The target is a cyanobacterial thioredoxin: MSTVPYIKDSEFDSILTYEGPVVVDFTAPWCGPCRKISPLMEQLAEDYKDRVQVVKIDIDADKATAKKYTIRSIPAVLIFKGGELVENIVGVAPYEKFTAALEQQLQG

The starting binder is an antibody Fv: VH: QVQLVQSGAEVKKPGASVKVSCKASGYTFLGHNLNWMRQAPGQGLEWMGWINPELGKTKYADKFQGRVTFTLDTSISTAYMELSRLRSDDTAVYYCARTDWFSQSFDYWGQGTLVTVSS VL: DVVMTQSPLSLPVTLGQPASISCRSSQSLDGHYSRDSLHWYLQKPGQSPQLLIYKVSNRASGVPDRFSGSGSGTDFTLKISRVEAEDVGVYYCMQNLKGIATFGQGTKLEIK

Predicted starting complex, target first:
């Protein structure tokens, strides 16, 4: 059983070198709607174990990545493939929206 | 059905500490931050900070840093606010309030706890 | 911290007449956060504050439709189309953009 880890801004470029999709959940401890996303990110990490990396960034603790990608509302989930942003899901969304986005990226 | 019930009024001397409780019922305690506010007699509302029961994280307003501590007892769905080194100008009604997960507003408030600091 | 400034601080109104309360922030609340981060509360005499308007313009449950909120950026307004006796109390705006809350000074509404 794994827990989706928080990463620092300094770790961001390193995580993007992963061979496969990288899912980044931008969140904060004061964010109510983020509590609806967090269990979905845990589920995604388990269902796509070894094919997808799922991480969180606390925008209060680590601000640079959120600024770089112009995160103005949370929760926001960005999906990267090959170091490139390929999907941007803002707000509360059903689990199926995340799996559909990942399946598109895993078709390659 | 959501309720926030606070502990009773307190009278304290300068230099003492006070601990106010806020017992929550009717909702999932871990799912909502709790905020603390105070209101001095005849004055406006002043935010003191929040606690996230899920993560155990706190945020304190700058004015209260170093004097206030928020804690929890999750087994009884209760939050606590402790204010130390009390002064006469800490005399106020203290409120807890829940952050609504959807609107981010403070949708339910406790009944308030009067804390009087006098010699 | 974002400073919230209300005007007027005292608002005597004739029963049945409209009332308007202004709330101005020291920083723009624009973007997704601004619509999620500006709220109005009413504290009736002897009571705890109660939520009146959330996210600029949404009425809380049980709030009559004579109350409305509007605004963007740094300027926000609460309007009461016809003031009733039960509307007496102190009105507060509050922002909580990025998890730090600040209240306006309050506007005391009284019947003339």
């Amino acid at each position: 059983m794994s827990t989706v880890p928080y990463i620092k801004d300094s770790e961001f470029d390193s995580i993007l070198t992963y061979e496969g999709p990288v899912v980044v959940d931008f969140t904060a401890p004061w964010c109510g709607p983020c509590r609806k996303i967090s269990p979905l990110m845990e589920q995604l990490a388990e269902d796509y174990k070894d094919r997808v990396q799922v991480v969180k960034i606390d925008i209060d603790a680590d601000k640079a990545t959120a600024k770089k990608y112009t995160i103005r509302s949370i929760p926001a989930v960005l999906i990267f493939k090959g170091g490139e942003l390929v999907e941007n899901i803002v707000g509360v969304a059903p689990y199926e929206k995340f799996t559909a986005a990942l399946e598109q990226q895993l078709q390659g | 059905q959501v309720q926030l019930v606070q502990s009773g009024a307190e009278v304290k001397k300068p230099g003492a500490s006070v601990k106010v409780s806020c017992k929550a019922s009717g909702y999932t305690f871990l799912g909502h931050n709790l905020n603390w506010m105070r209101q001095a007699p005849g004055q406006g509302l002043e935010w003191m900070g929040w606690i996230n029961p899920e993560l155990g994280k706190t945020k304190y307003a700058d004015k209260f840093q170093g004097r206030v501590t928020f804690t929890l007892d999750t087994s009884i769905s209760t939050a606590y606010m402790e204010l130390s080194r009390l002064r006469s100008d800490d005399t106020a009604v203290y409120y807890c309030a829940r952050t609504d997960w959807f609107s981010q507003s403070f949708d339910y408030w406790g009944q308030g706890t009067l804390v009087t600091v006098s010699s | 911290d974002v400073v919230m400034t209300q005007s007027p601080l005292s608002l005597p109104v004739t029963l049945g007449q409209p009332a308007s309360i202004s709330c101005r922030s020291s920083q723009s609340l624009d973007g997704h956060y601004s619509r999620d981060s500006l709220h109005w509360y009413l504290q009736k005499p002897g009571q705890s504050p109660q939520l009146l308007i959330y996210k600029v313009s949404n009425r809380a449950s049980g709030v009559p439709d004579r109350f409305s909120g509007s605004g963007s950026g740094t300027d926000f307004t609460l309007k009461i189309s016809r003031v009733e006796a039960e509307d007496v109390g102190v009105y507060y705006c509050m922002q909580n953009l990025k998890g730090i809350a600040t209240f306006g000074q309050g506007t005391k509404l009284e019947i003339k």

Residues are numbered sequentially along each chain, and binder residues are marked VH or VL. All structures and binding outcomes in this ranked series are computed predictions, not assay results.

The site spans two stretches of the target. VH meets the loop bearing Pro29 and Trp30, the adjoining helix with Gly32, Pro33, Arg35 and Lys36, and nearby Asp58. VL reaches Trp30 and the loop from Arg72 to Ile74. Each variant is compared with the parent sequence, meaning the best design so far.

## VL H32D

VL His32, in CDR-L1, rests against target Arg72. Of the parent sequence and this variant, the better predicted binder is the variant, by a wide margin, and it becomes the parent. Aspartate keeps the contact and probably complements the arginine's charge. Among other shifts, VL Tyr33 gains a hydrogen bond to the target Ile71 backbone.

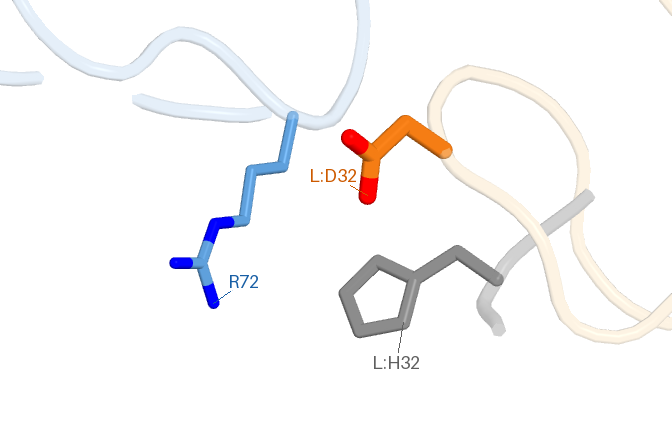
VL H32D beside target Arg72, with the old binder laid onto the new pose (old side chain gray, new orange, target blue). These views use one predicted model apiece and draw its polar contacts as dashes; some don't hold up in repeat predictions, and the text doesn't count them.

## VL D32Y + Y33T

VL Asp32 touches target Arg72, while VL Tyr33 lies against target Ile59 and the 71–74 loop, hydrogen-bonding to the loop's backbone. The variant is predicted to bind far less tightly than the parent sequence. No reliable binding geometry emerges. Threonine is probably too short to replace the ring, although either replacement could be responsible.

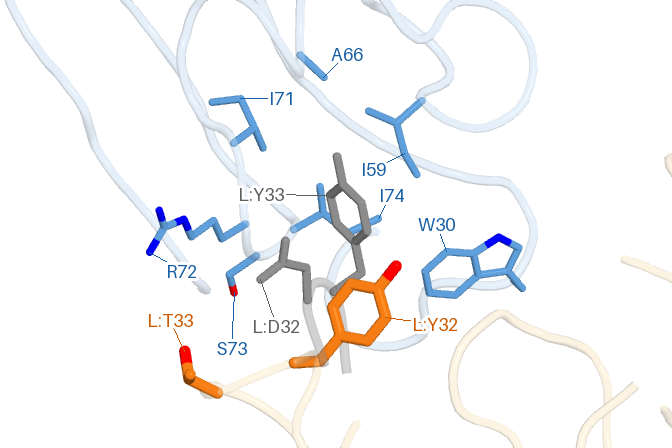
VL D32Y + Y33T laid onto the earlier pose, near target Ile59 and Ile71 through Ile74.

## VH W101Y

VH Trp101, in CDR-H3, covers target Gly32, Pro33 and Lys36. The computed effect of W101Y, judged against the parent sequence, is a reduction in binding. Tyrosine retains Gly32 and Lys36 but loses Pro33, suggesting that the smaller ring covers the helix less well.

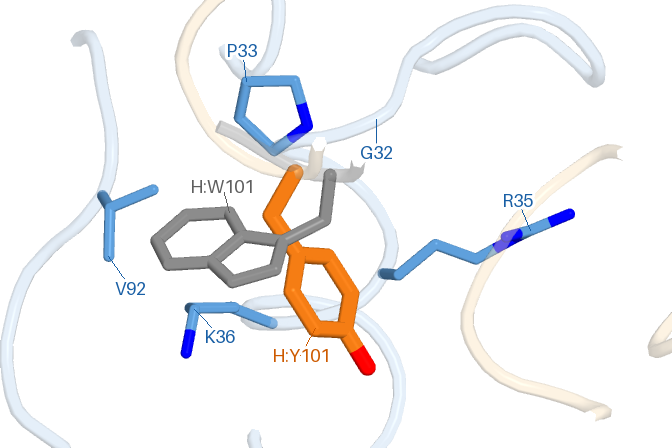
VH W101Y beside target Gly32, Pro33 and Lys36.

## VH N33Y

VH Asn33, in CDR-H1, hydrogen-bonds to target Arg35 and the Pro29 backbone. Carrying N33Y, the antibody is expected to bind far worse than the parent sequence. Its placement on the target is uncertain. A bulky ring probably cannot reproduce the amide's close-range bonds.

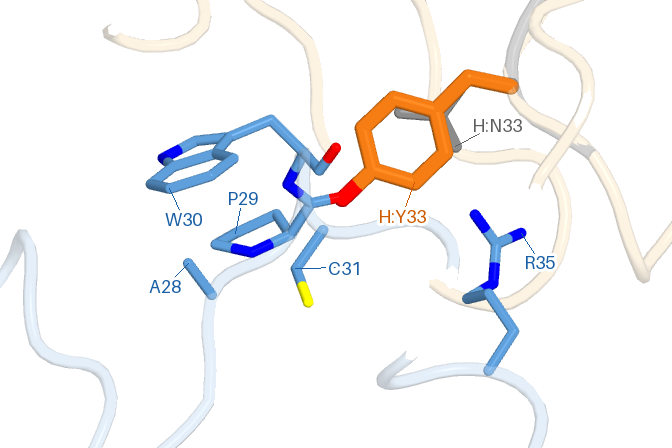
VH N33Y laid onto the earlier pose, near target Pro29, Trp30 and Arg35.

## VH N52D

VH Asn52, in CDR-H2, also bonds to target Arg35 and the Pro29 backbone. The target is predicted to associate far less readily with this variant than with the parent sequence. No dependable complex is obtained. Aspartate has a similar shape but cannot donate a hydrogen bond to a backbone carbonyl, which may outweigh any attraction to arginine.

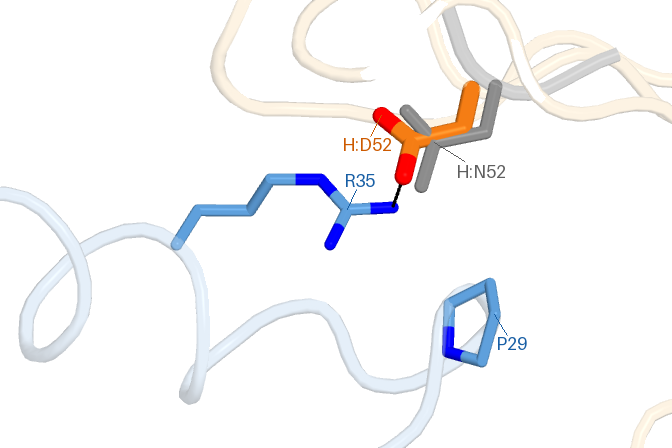
VH N52D beside target Pro29 and Arg35.

## VL D32V

VL Asp32 sits against target Arg72. Between the parent sequence and D32V, the predictions strongly favor the parent. Valine still touches Arg72, but VL Tyr33 loses its bond to target Ile71 and VL Lys98 leaves target Trp30. Contact without a complementary charge appears insufficient here.

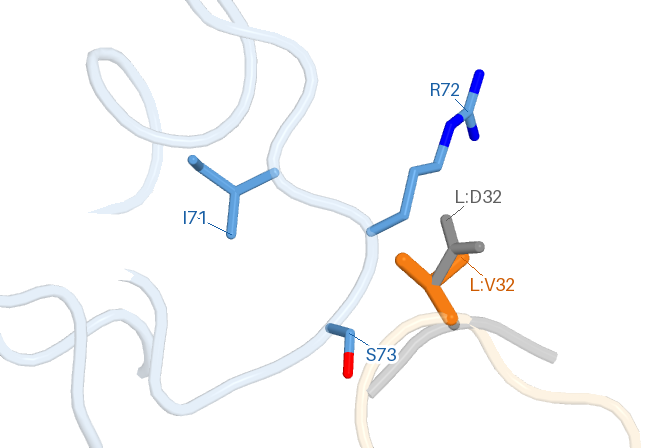
VL D32V beside target Ile71, Arg72 and Ser73.

## VH W101V

VH Trp101 spans target Gly32, Pro33 and Lys36. The W101V variant is expected to bind less tightly than the parent sequence. Like tyrosine, valine gives up Pro33, again suggesting a cost for reduced coverage. A backbone hydrogen bond to target Arg35 also shifts from VH Leu30 to VH Gly31.

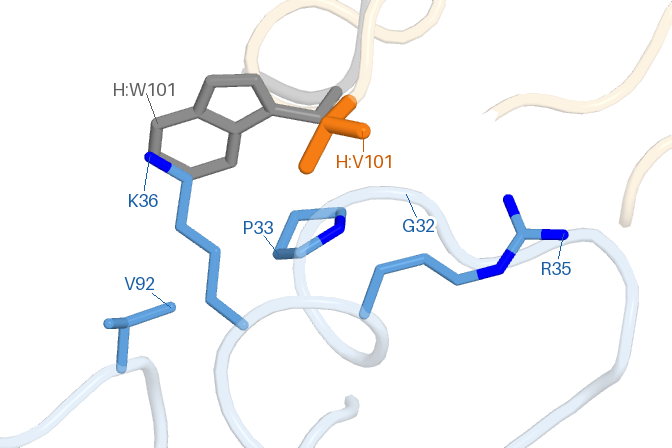
VH W101V beside target Gly32, Pro33, Arg35 and Lys36.

## VL D32N + G99A

VL Asp32 meets target Arg72, and VL Gly99, in CDR-L3, grazes target Trp30. The predicted effect is a large reduction in binding relative to the parent sequence. The variant cannot be placed reliably. Lost charge and crowding by the added methyl group are both plausible causes.

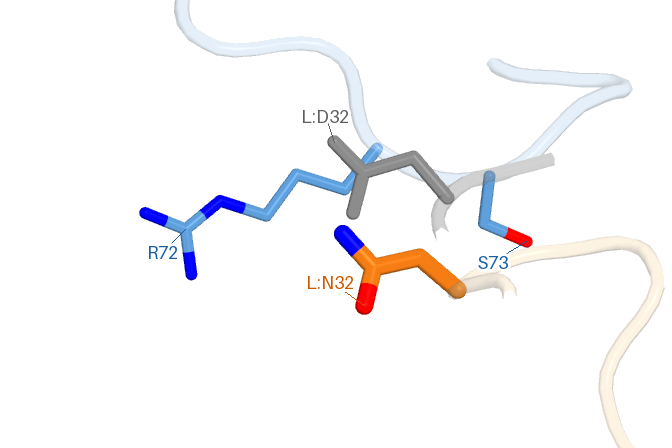
VL D32N laid onto the earlier pose, near target Arg72 and Ser73.

## VH W101N + F102D

VH Trp101 covers target Gly32, Pro33 and Lys36, whereas VH Phe102 makes no consistent contact. With both replacements, the antibody is predicted to bind better than the parent sequence, and the pair is carried forward.

VH Asn101 keeps only target Gly32, but VH Asp102 forms a salt bridge with target Lys36, and the VH Gly31 backbone bonds to target Arg35. The charge pair may more than repay the lost packing, although neither replacement is tested alone.

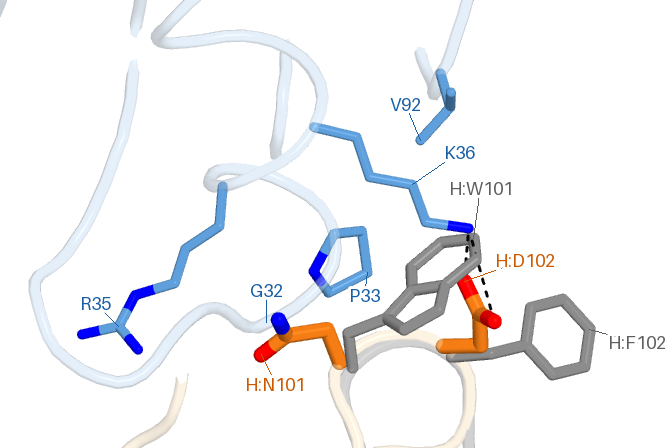
VH W101N + F102D beside target Gly32, Pro33, Arg35 and Lys36.

## VH N52M + VL D32A

VH Asn52 bonds to target Pro29 and Arg35, and VL Asp32 contacts target Arg72. Modelled association is far weaker than for the parent sequence. Methionine touches Pro29 without hydrogen bonding, alanine only brushes Arg72 and Ser73, and VL Tyr33 loses its bonds to the target backbone. Polar losses on both chains probably contribute.

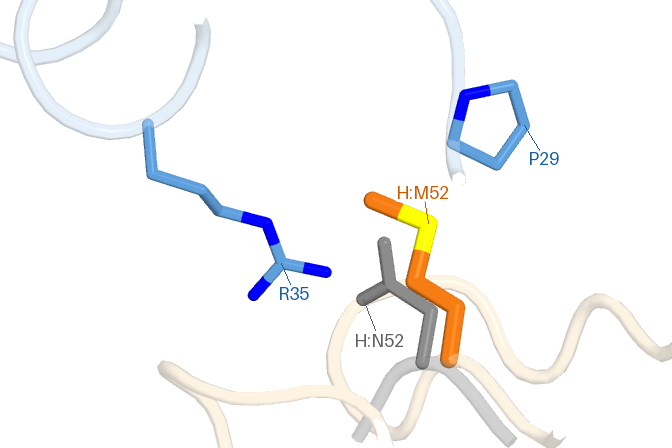
VH N52M beside target Pro29 and Arg35.

## VH L55F + VL G99Y

VH Leu55 rests on target Pro29, and VL Gly99 scarcely reaches target Trp30. Of the two designs, the parent sequence is much the better predicted binder. Phenylalanine contacts target Tyr6 and Pro29, and tyrosine contacts Trp30, while VH Gln104 leaves target Pro33. These contacts do not readily explain so large a loss.

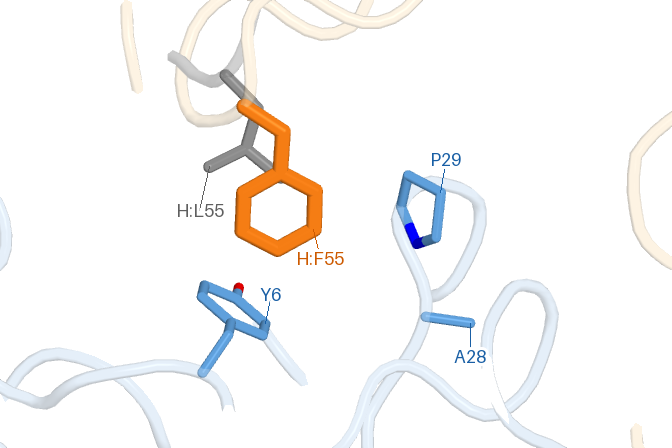
VH L55F beside target Tyr6, Ala28 and Pro29.

## VH N33M + VL S34F

VH Asn33 bonds to target Pro29 and Arg35, while VL Ser34 lightly touches target Trp30. The variant is predicted to bind much less tightly than the parent sequence. Both new side chains lie against Trp30, and phenylalanine also reaches target Cys31 and Pro33. This packing apparently cannot offset the loss of the asparagine's bonds, the VH Asn52 bond to target Arg35 and the VL Asp32 contact with target Arg72.

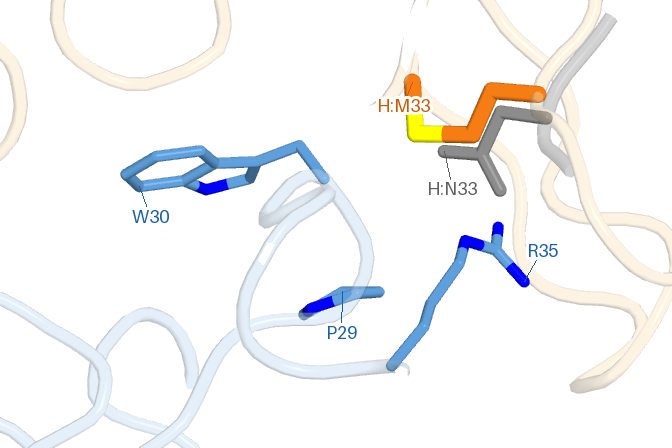
VH N33M beside target Pro29, Trp30 and Arg35.

## VH H32W + E54Q

VH His32 skims target Arg35, with which VH Glu54 forms a salt bridge. Against the parent sequence, the computed effect is a large drop in binding. Tryptophan remains peripheral, glutamine offers a hydrogen bond in place of the bridge, and VL Tyr33 loses its bond to target Ile71. Removing the charge is a likely cause, but the added bulk may also matter.

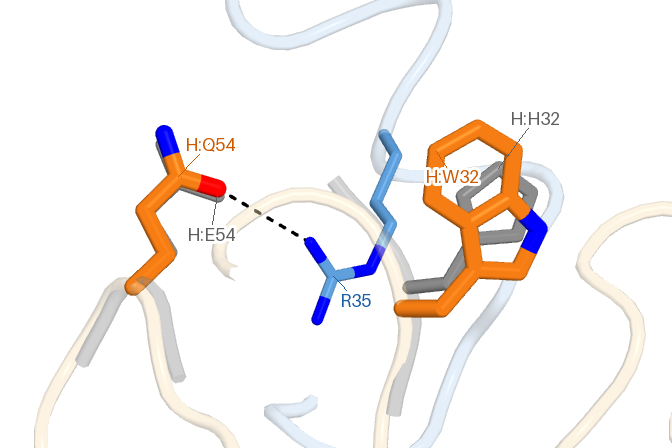
VH H32W + E54Q beside target Arg35.

## VH N101Y + VL Y33Q

VH Asn101 touches target Gly32, and VL Tyr33 engages target Ile59 and the 71–74 loop. Carrying this pair, the antibody is expected to bind far worse than the parent sequence. VH Tyr101 reaches target Gly32 and Arg35, but VL Gln33 holds no steady contact, and VH Asn52 loses its bond to target Arg35. Removal of the VL ring plausibly dominates.

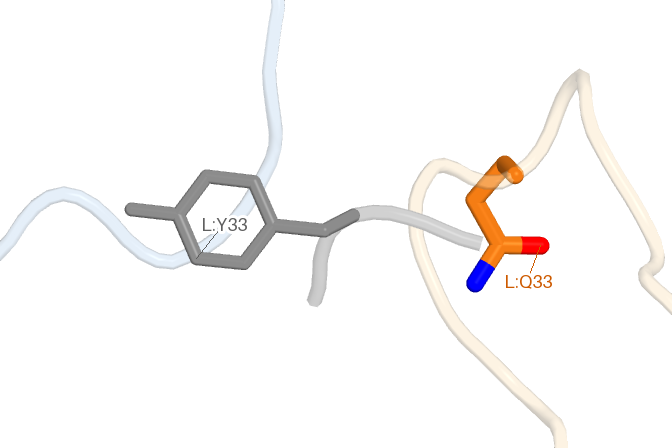
VL Y33Q, with the old binder laid onto the new pose and no target residue close enough to draw.

## VH Q104L

VH Gln104, in CDR-H3, bonds to the target Gly32 backbone and touches Pro33. The variant is predicted to associate about as readily as the parent sequence, which is retained. Leucine makes only glancing contact with target Trp30 and Gly32, so the glutamine's interactions seem to bring little net benefit.

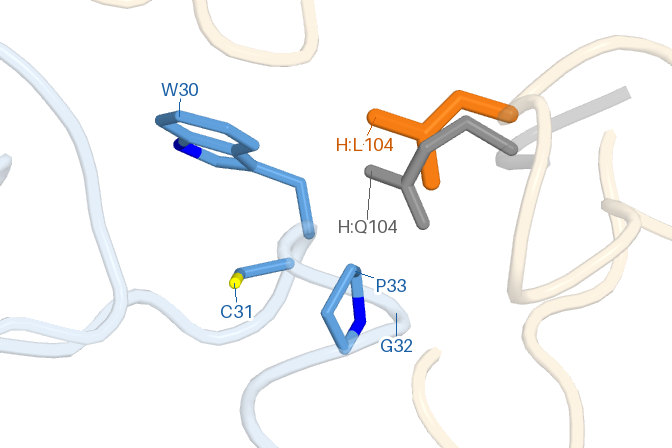
VH Q104L beside target Trp30, Gly32 and Pro33.

## VH N52Y + K57Y

VH Asn52 bonds to target Pro29 and Arg35, while VH Lys57 touches Pro29 and forms a salt bridge with target Asp58. Of the two designs, the better predicted binder by far is the parent sequence. VH Tyr52 still bonds to Arg35 and VH Tyr57 touches Pro29, but the backbone bond and salt bridge disappear. Either loss could be costly.

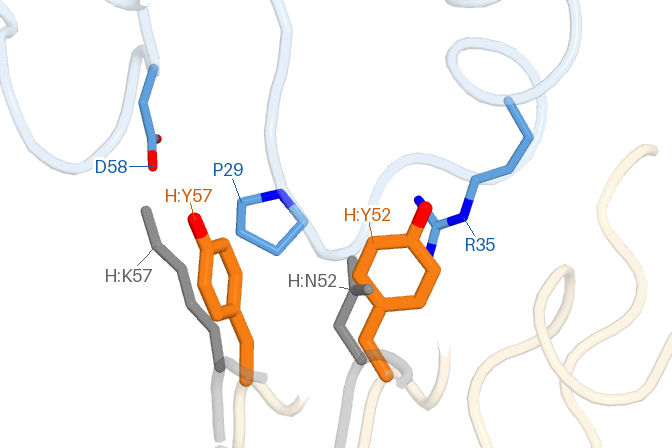
VH N52Y + K57Y beside target Pro29, Arg35 and Asp58.

## VH Q104E

VH Gln104 meets target Gly32 and Pro33 at the start of the helix. The Q104E variant is predicted to bind more tightly than the parent sequence and takes its place. Glutamate keeps the Gly32 backbone bond and lies against both residues, while VL Arg35 gains contact with target Pro33 and a bond to the target Ile74 backbone. A carboxylate suits a helix's exposed amino end and may also help position the VL arginine.

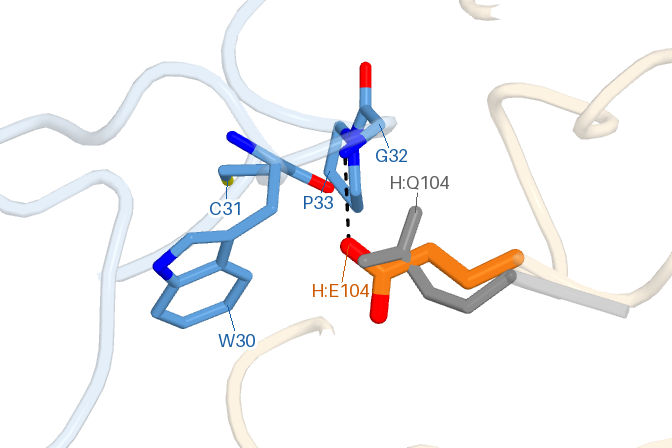
VH Q104E beside target Trp30, Gly32 and Pro33.

## VL Y33P

VL Tyr33 contacts target Ile59 and the 71–74 loop, bonding to the backbones of Ile71 and Arg72. The predicted effect of Y33P is a reduction in binding from the parent sequence. Proline only grazes target Ser73, and VL Arg35 leaves target Pro33. Lacking both an aromatic ring and a backbone NH, proline probably cannot hold the loop.

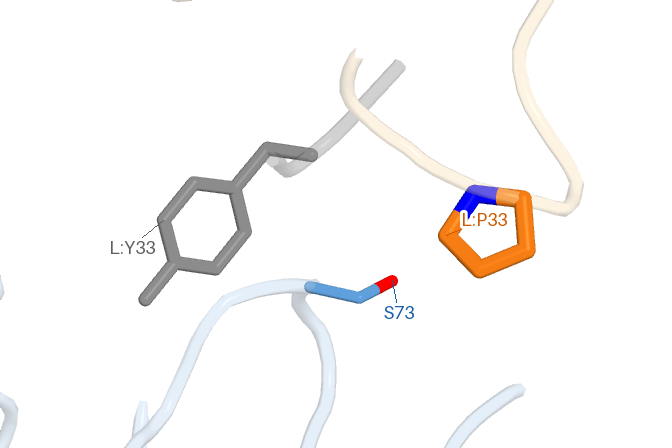
VL Y33P near target Ser73, with the old binder laid onto the new pose.

## The resulting design

The best design carries VL H32D and VH W101N + F102D + Q104E, and is predicted to bind far better than the start, with a confidently modelled interface.

Its sequence is: VH: QVQLVQSGAEVKKPGASVKVSCKASGYTFLGHNLNWMRQAPGQGLEWMGWINPELGKTKYADKFQGRVTFTLDTSISTAYMELSRLRSDDTAVYYCARTDNDSESFDYWGQGTLVTVSS VL: DVVMTQSPLSLPVTLGQPASISCRSSQSLDGDYSRDSLHWYLQKPGQSPQLLIYKVSNRASGVPDRFSGSGSGTDFTLKISRVEAEDVGVYYCMQNLKGIATFGQGTKLEIK

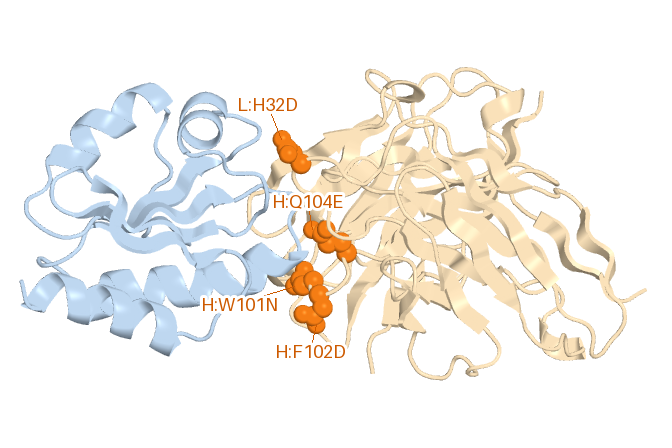
The whole final complex, with the target pale blue, the binder pale orange and side chains that differ from the start as orange spheres.

The predictions favor acidic side chains facing the target's basic ones. In the final model, VL Asp32 forms a salt bridge with target Arg72, VH Glu54 with target Arg35, and VH Asp102 with target Lys36. VH Glu104 meets the start of the helix, and VH Lys57 supplies the opposite charge for target Asp58.

They also favor small amides at VH 33 and 52, where asparagine bonds to both the target Pro29 backbone and Arg35, and tyrosine at VL 33, which combines packing with backbone bonds along the target's 71–74 loop. VH Trp50, never varied, covers target Pro29 and Trp30.

The changes to avoid are those that trade these polar interactions for hydrophobic bulk, remove the VL tyrosine, or put an acid where a donor is needed, as at VH 52. Shrinking VH Trp101 is disfavored in the single replacements tried, although asparagine serves alongside VH Asp102. Extra aromatic contact around target Pro29 and Trp30 brings no predicted gain in any combination examined.